Engineer: The target is a PqqD family protein from a Clostridiales bacterium: MKIKKGFVLRKVGGENIVVPVGEMSKSFHGMIKLNETGGFLWNFFLKEQSEEEAVAALLGEYEVSREEAERDVERFAEILRSNAFAE

The starting binder is a nanobody: DVQLVESGGGVVQPGGSLRLSCVASGYTGEFSWIGWYRQAPGKEREKVAHILSSLVTVYADSAKGRFTISRDESKNTVYLQMNSLRPEDTAAYYCRAIDEYTRADYWGQGTLVTVSS

Structure prediction before any mutation:
Amino acid sequence: MKIKKGFVLRKVGGENIVVPVGEMSKSFHGMIKLNETGGFLWNFFLKEQSEEEAVAALLGEYEVSREEAERDVERFAEILRSNAFAE
Amino acid sequence: DVQLVESGGGVVQPGGSLRLSCVASGYTGEFSWIGWYRQAPGKEREKVAHILSSLVTVYADSAKGRFTISRDESKNTVYLQMNSLRPEDTAAYYCRAIDEYTRADYWGQGTLVTVSS
């Protein structure tokens, strides 16, 4: 799973904001707001990665349970697929 | 039986603020999508803002910087804080929610927002 080109992630006032640029701005009209975990996963999936790798990355970076990390990754990956944000 | 009930609409002057509420009564599950649409007279219904999870929130260009969607800790109520209101924000505002597991699609009856002097 890899996030499509044409998005820019910026931190604004401690918040993670994703906006479309270039050709993506013709397909997506809006702004995405991500919490800290969401921003971490967004950056992680800028390269081709598996969901299992993302779970391991969360467990290594944050004090969360495996169950919580798995739930967050599963939901985040489904959001990427269902909104056509991933290749 | 699940029902979405909107409230908080009304008449306000340009530059004013309103806070819309949507209560999901009879619901004990988890939403994969919950948020707001609006429809102005003679126009198509459009997305305003929605929550996809605690991780991800999406705002339409028209709402960017002026509206904030939020959710209470019980997850049964979602809010739309609308600031710096303009006449073009006049519309019926609808709450919509989609169940995580069943994919059931729920719509509220709408609440009217009128922005005029």

Where do they meet?

Analyst: Numbering each chain sequentially, the binder's CDR2 runs along a target strand, making backbone hydrogen bonds to Met31, Lys33 and the adjoining Asn35. Its side chains reach a target helix bearing Asp72, Arg75, Phe76 and Ile79. All structures and binding effects here are computed, not measured. Each design edits the reference, meaning the best binder so far.

Engineer: Is binding impaired by Y59R?

Analyst: Yes, severely, in the prediction. Binder Tyr59, in CDR2, lies against target Met31 and Lys33. With arginine, no reliable complex emerges, perhaps because a flat ring gives way to a positive charge beside that lysine.

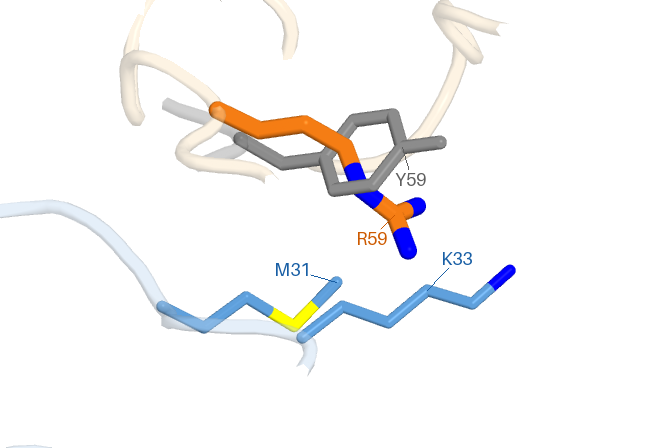
Y59R with target Met31 and Lys33; close-ups show old side chains in gray, new ones in orange and target residues in blue. Only one of the repeated predictions is pictured each time, with dashes for its possible hydrogen bonds; a bond that most other predictions lack is treated as absent in the text.

Engineer: Were the binder to carry L52N, L55I and E100M, how would it fare?

Analyst: Likely worse than the reference. Binder Asn52 adds a hydrogen bond to target Arg75's backbone, but Ile55 loses leucine's contacts with target Thr37 and Phe76. In CDR3, Met100 still touches that arginine but cannot keep glutamate's salt bridge. The losses may outweigh the gains.

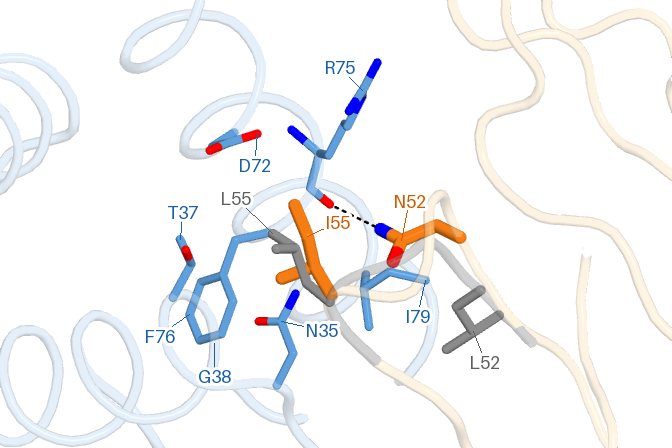
L55I and L52N near target Thr37, Arg75, Phe76 and Ile79.

Engineer: How do L52V, S54M and V56L affect recognition?

Analyst: Predicted recognition suffers badly, with no dependable binding mode. Binder Val56 nestles against target Leu34, Phe76 and Ile79, where leucine may be too large, though the other edits could be responsible.

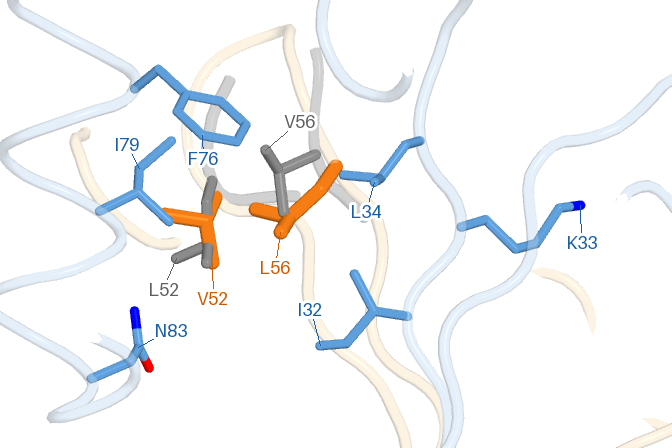
V56L and L52V near target Leu34, Phe76 and Ile79.

Engineer: Do E30S, L52Y, L55G and T57E impair binding?

Analyst: Yes, heavily, and the modelled placement becomes uncertain. Glycine removes the binder side chain that meets target Thr37, Asp72 and Phe76, a plausible cost that these combined edits cannot isolate.

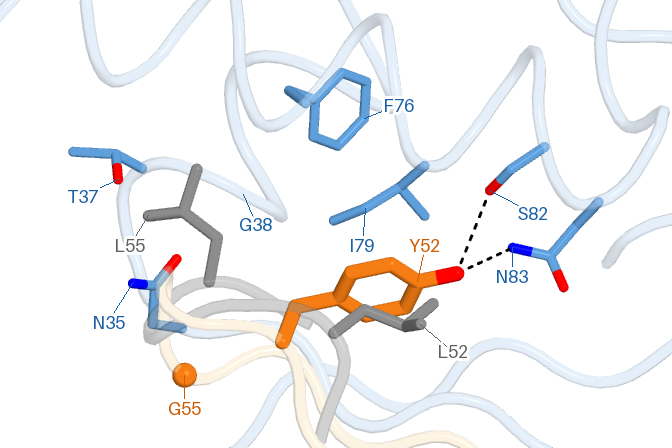
L55G and L52Y near target Thr37, Phe76 and Ile79.

Engineer: How would the binder fare with S53W, L55M and V58E?

Analyst: Likely far worse than the reference, with no trustworthy fit. Tryptophan adds bulk beside target Arg75, and glutamate puts a charge where valine meets target Phe28. Either could be unwelcome.

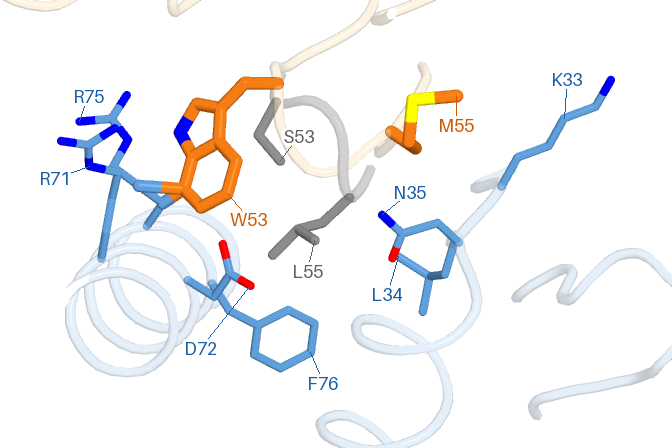
L55M and S53W near target Asp72, Arg75 and Phe76.

Engineer: What do S53I, S54G, L55F and Y59L do to recognition?

Analyst: It is predicted to suffer greatly, leaving no credible complex to inspect. Phenylalanine might crowd target Phe76, or losing the binder's Tyr59 ring might matter again.

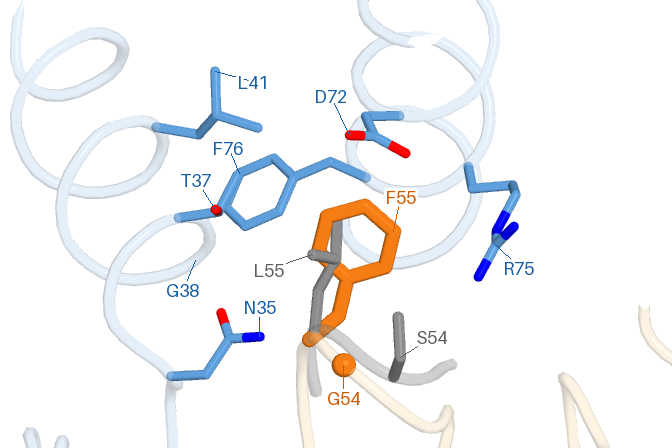
L55F and S54G near target Asn35, Asp72 and Phe76.

Engineer: Is binding impaired by L55M alone?

Analyst: Not at all; predicted binding is enhanced, and this becomes the reference. Binder Met55 keeps leucine's contacts and also reaches target Arg75, so its flexible chain may fit better. That arginine gains a hydrogen bond from binder Ser32's backbone, while losing binder Ser53 and Glu100 as partners.

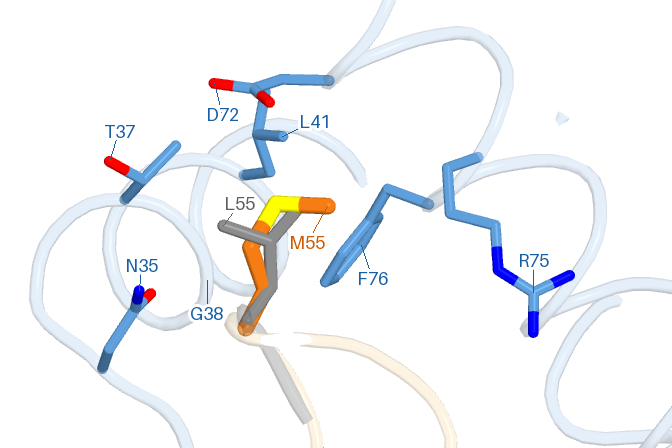
L55M near target Asn35, Thr37, Asp72, Arg75 and Phe76.

Engineer: Suppose it carries L52F, S54T, T57S and V58I?

Analyst: Likely on par with the reference, which stays. Binder Ile58 extends from target Phe28 to Phe85, while Phe52 keeps contact with target Ile79 but loses a backbone hydrogen bond to Arg75. Binder Thr54 and Ser57 retain their predecessors' backbone bonds. Gains and losses may cancel.

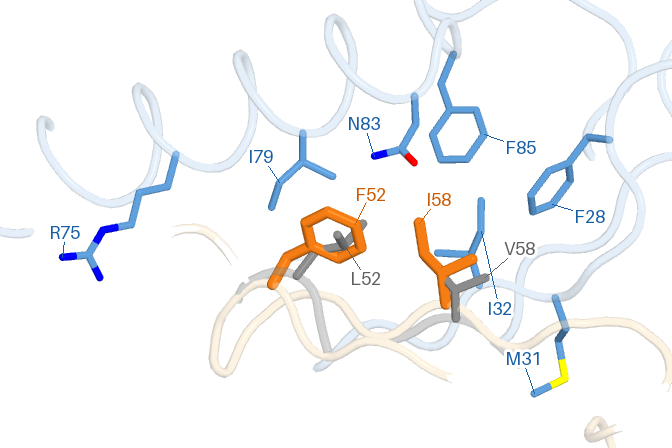
V58I and L52F near target Phe28, Ile79 and Phe85.

Engineer: How is recognition affected by L52F, T57E and V58I?

Analyst: Predicted recognition improves, and all three carry forward. Binder Ile58 again reaches target Phe85, and Glu57 now rests against target Lys33, whose charge it complements. The binder's Glu100 salt bridge also returns. Since the previous design shares the other edits, the difference probably comes from Glu57 or from keeping Ser54.

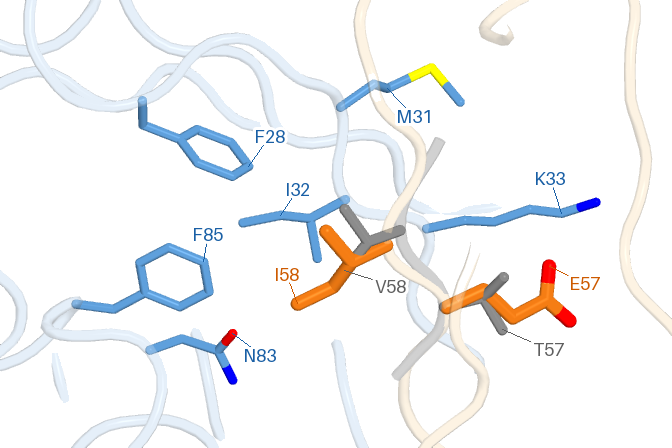
V58I and T57E near target Phe28, Lys33 and Phe85.

Engineer: Does E30T impair binding?

Analyst: No, predicted binding is preserved, and the reference stays. In CDR1, binder Glu30 forms a salt bridge with target Arg75, which threonine only grazes. That bridge appears dispensable.

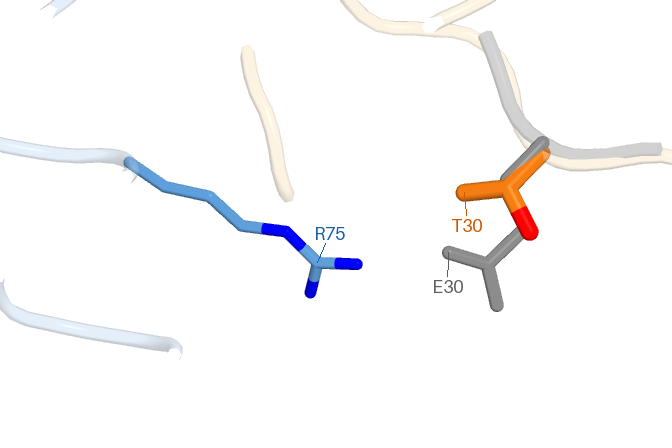
E30T beside target Arg75.

Engineer: How would S53A, S54A, M55F and Y59L fare?

Analyst: Likely far worse than the reference, without a convincing complex. Binder Met55's flexible chain and Tyr59's ring both go. Phenylalanine at 55 and leucine at 59 also appear together in an earlier large drop, so both are suspects.

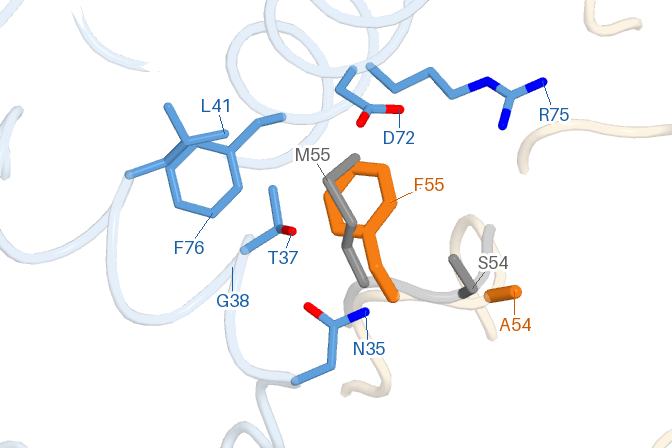
M55F and S54A near target Asn35, Asp72 and Phe76.

Engineer: What is the effect of S53P on recognition?

Analyst: It suffers sharply in the prediction. Serine and proline both merely brush target Arg75, so contacts don't explain it. Proline restricts the backbone, which may not suit this version of CDR2.

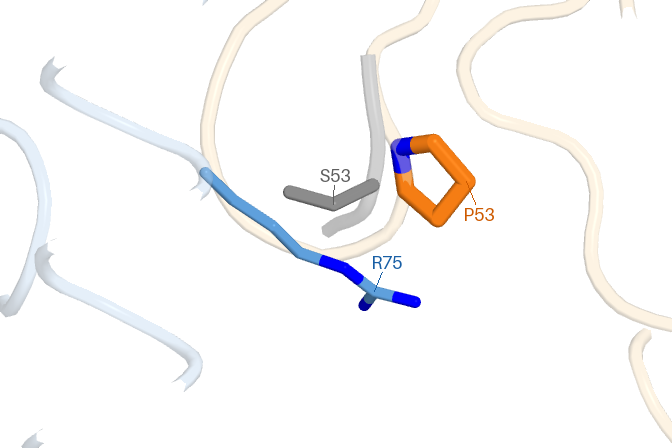
S53P beside target Arg75.

Engineer: Is binding impaired by S54L, M55N and R103G?

Analyst: No, it's predicted to be preserved, so the reference stands. Binder Leu54 takes over contact with target Asp72 and Phe76, while Asn55 largely withdraws. One hydrophobic side chain seems to substitute for its neighbour. Binder position 103, in CDR3, makes no lasting contact either way.

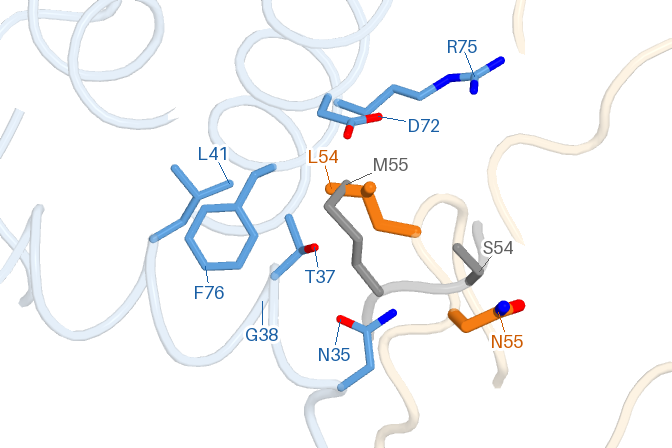
M55N and S54L near target Asn35, Asp72, Arg75 and Phe76.

Engineer: Were it to carry E30T, S53P, S54L and M55N, how would it fare?

Analyst: Likely better than the reference, which it replaces. Binder Leu54 again covers target Asp72 and Phe76, Pro53 now sits against target Arg75, and Ile58 adds target Ile32. Thr30 gives up the salt bridge. Proline, so costly alone, may suit the loop once the hydrophobic side chain moves from 55 to 54, though no edit earns sole credit.

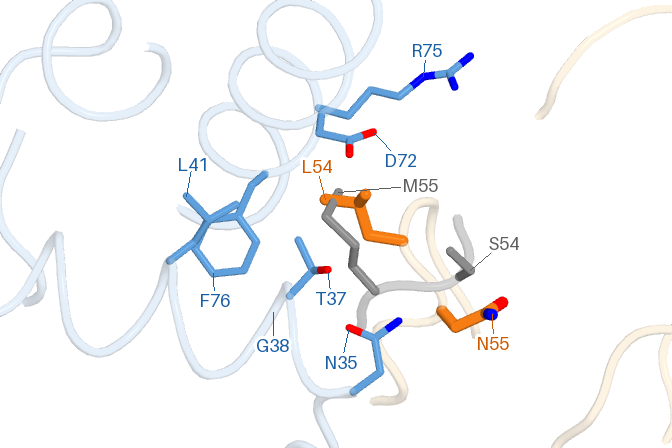
M55N and S54L, from the design that includes E30T and S53P, near target Asp72 and Phe76.

Engineer: How do W33M, F52T, P53L and N55D affect recognition?

Analyst: Predicted recognition suffers badly. Binder Thr52 and Leu53 still touch target Ile79 and Arg75 respectively, and Met33, like tryptophan, has no stable contact. Binder Val56 loses target Phe76, but that also happens with S54L, M55N and R103G at no overall cost. The contacts leave this drop largely unexplained.

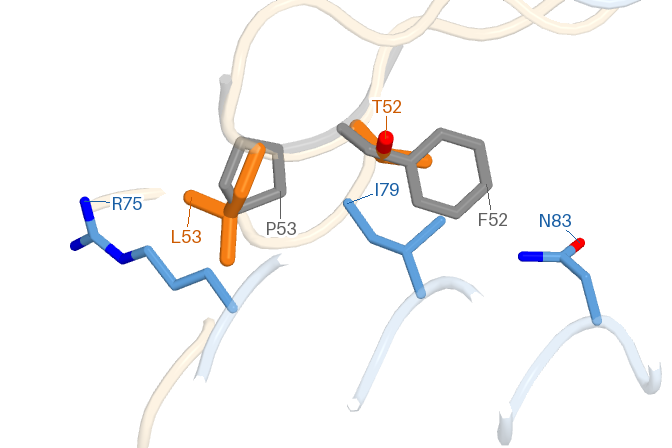
P53L and F52T near target Arg75 and Ile79.

Engineer: Do F52Y, L54I, N55G and Y101R impair binding?

Analyst: Yes, the prediction is weaker. Yet binder Tyr52 adds a hydrogen bond to target Asn83, and Ile54 spreads onto target Arg75 and Ile79. Binder positions 55 and 101 stay peripheral. Contacts don't account for the loss, though glycine might loosen the loop.

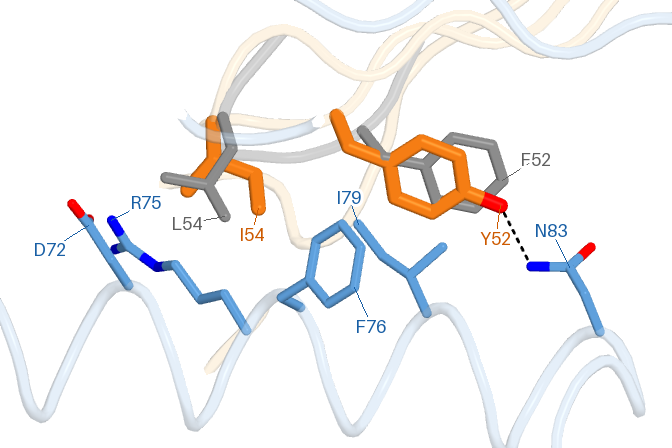
L54I and F52Y near target Arg75, Phe76, Ile79 and Asn83.

Engineer: How would it fare with V56M, Y59R and Y101S?

Analyst: Likely far worse than the reference, with no reliable docking. Y59R alone is highly damaging in the starting binder and may suffice here. Methionine could also overfill valine's place against target Leu34, Phe76 and Ile79.

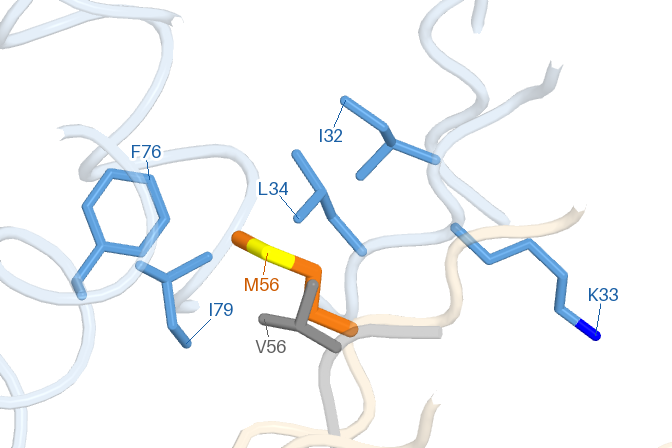
V56M near target Leu34, Phe76 and Ile79.

Engineer: What does T30R do to recognition?

Analyst: Predicted recognition looks essentially the same, and the reference stays. Binder Arg30 leans on target Arg75, which threonine only skims, but brings like charges together. The effects may offset, or this position may matter little.

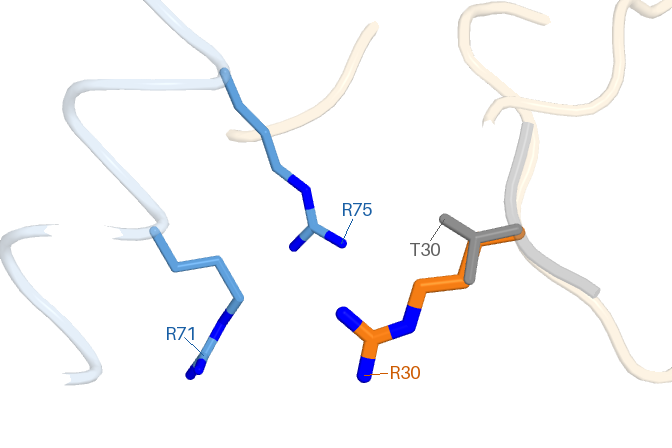
T30R near target Arg71 and Arg75.

Engineer: Which design is best overall?

Analyst: The one carrying E30T, L52F, S53P, S54L, L55N, T57E and V58I relative to the start. It is predicted to bind far better, with a confidently modelled interface: DVQLVESGGGVVQPGGSLRLSCVASGYTGTFSWIGWYRQAPGKEREKVAHIFPLNVEIYADSAKGRFTISRDESKNTVYLQMNSLRPEDTAAYYCRAIDEYTRADYWGQGTLVTVSS

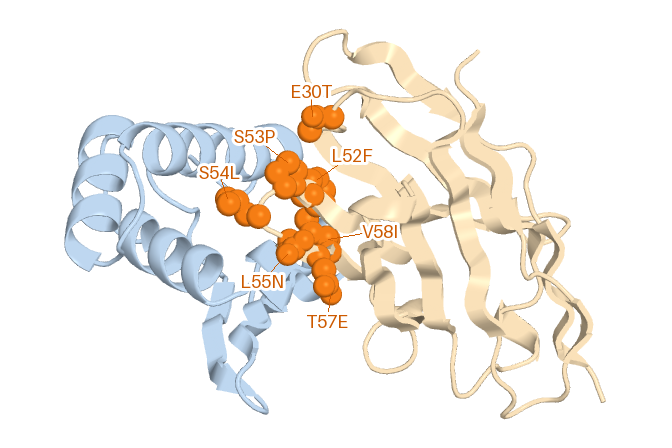
The final complex, with the target pale blue, the binder pale orange and side chains that differ from the start as orange spheres.

Engineer: So what does this target want?

Analyst: The predictions favor a CDR2 whose backbone pairs with target Met31, Lys33 and Asn35, and whose side chains cover the nearby hydrophobic surface. That means binder Phe52 on target Ile79, compact Val56 against target Leu34 and Phe76, and Ile58 against target Phe28, Ile32 and Phe85. Target Phe76 also seems to want binder Met55 or Leu54, with Leu54 doing best alongside Pro53 and Asn55.

Binder Tyr59 and Glu57 suit the strand around target Lys33, Glu100 pairs with target Arg75, and framework Asp61 and Lys64 meet target His29 and Met31 respectively. Binder position 30 is tolerant.

The predictions argue against arginine at binder 59, and against proline at 53 without the accompanying loop edits. Larger residues at 56, phenylalanine at 55 and charge at 58 look risky, though they appear only in combinations.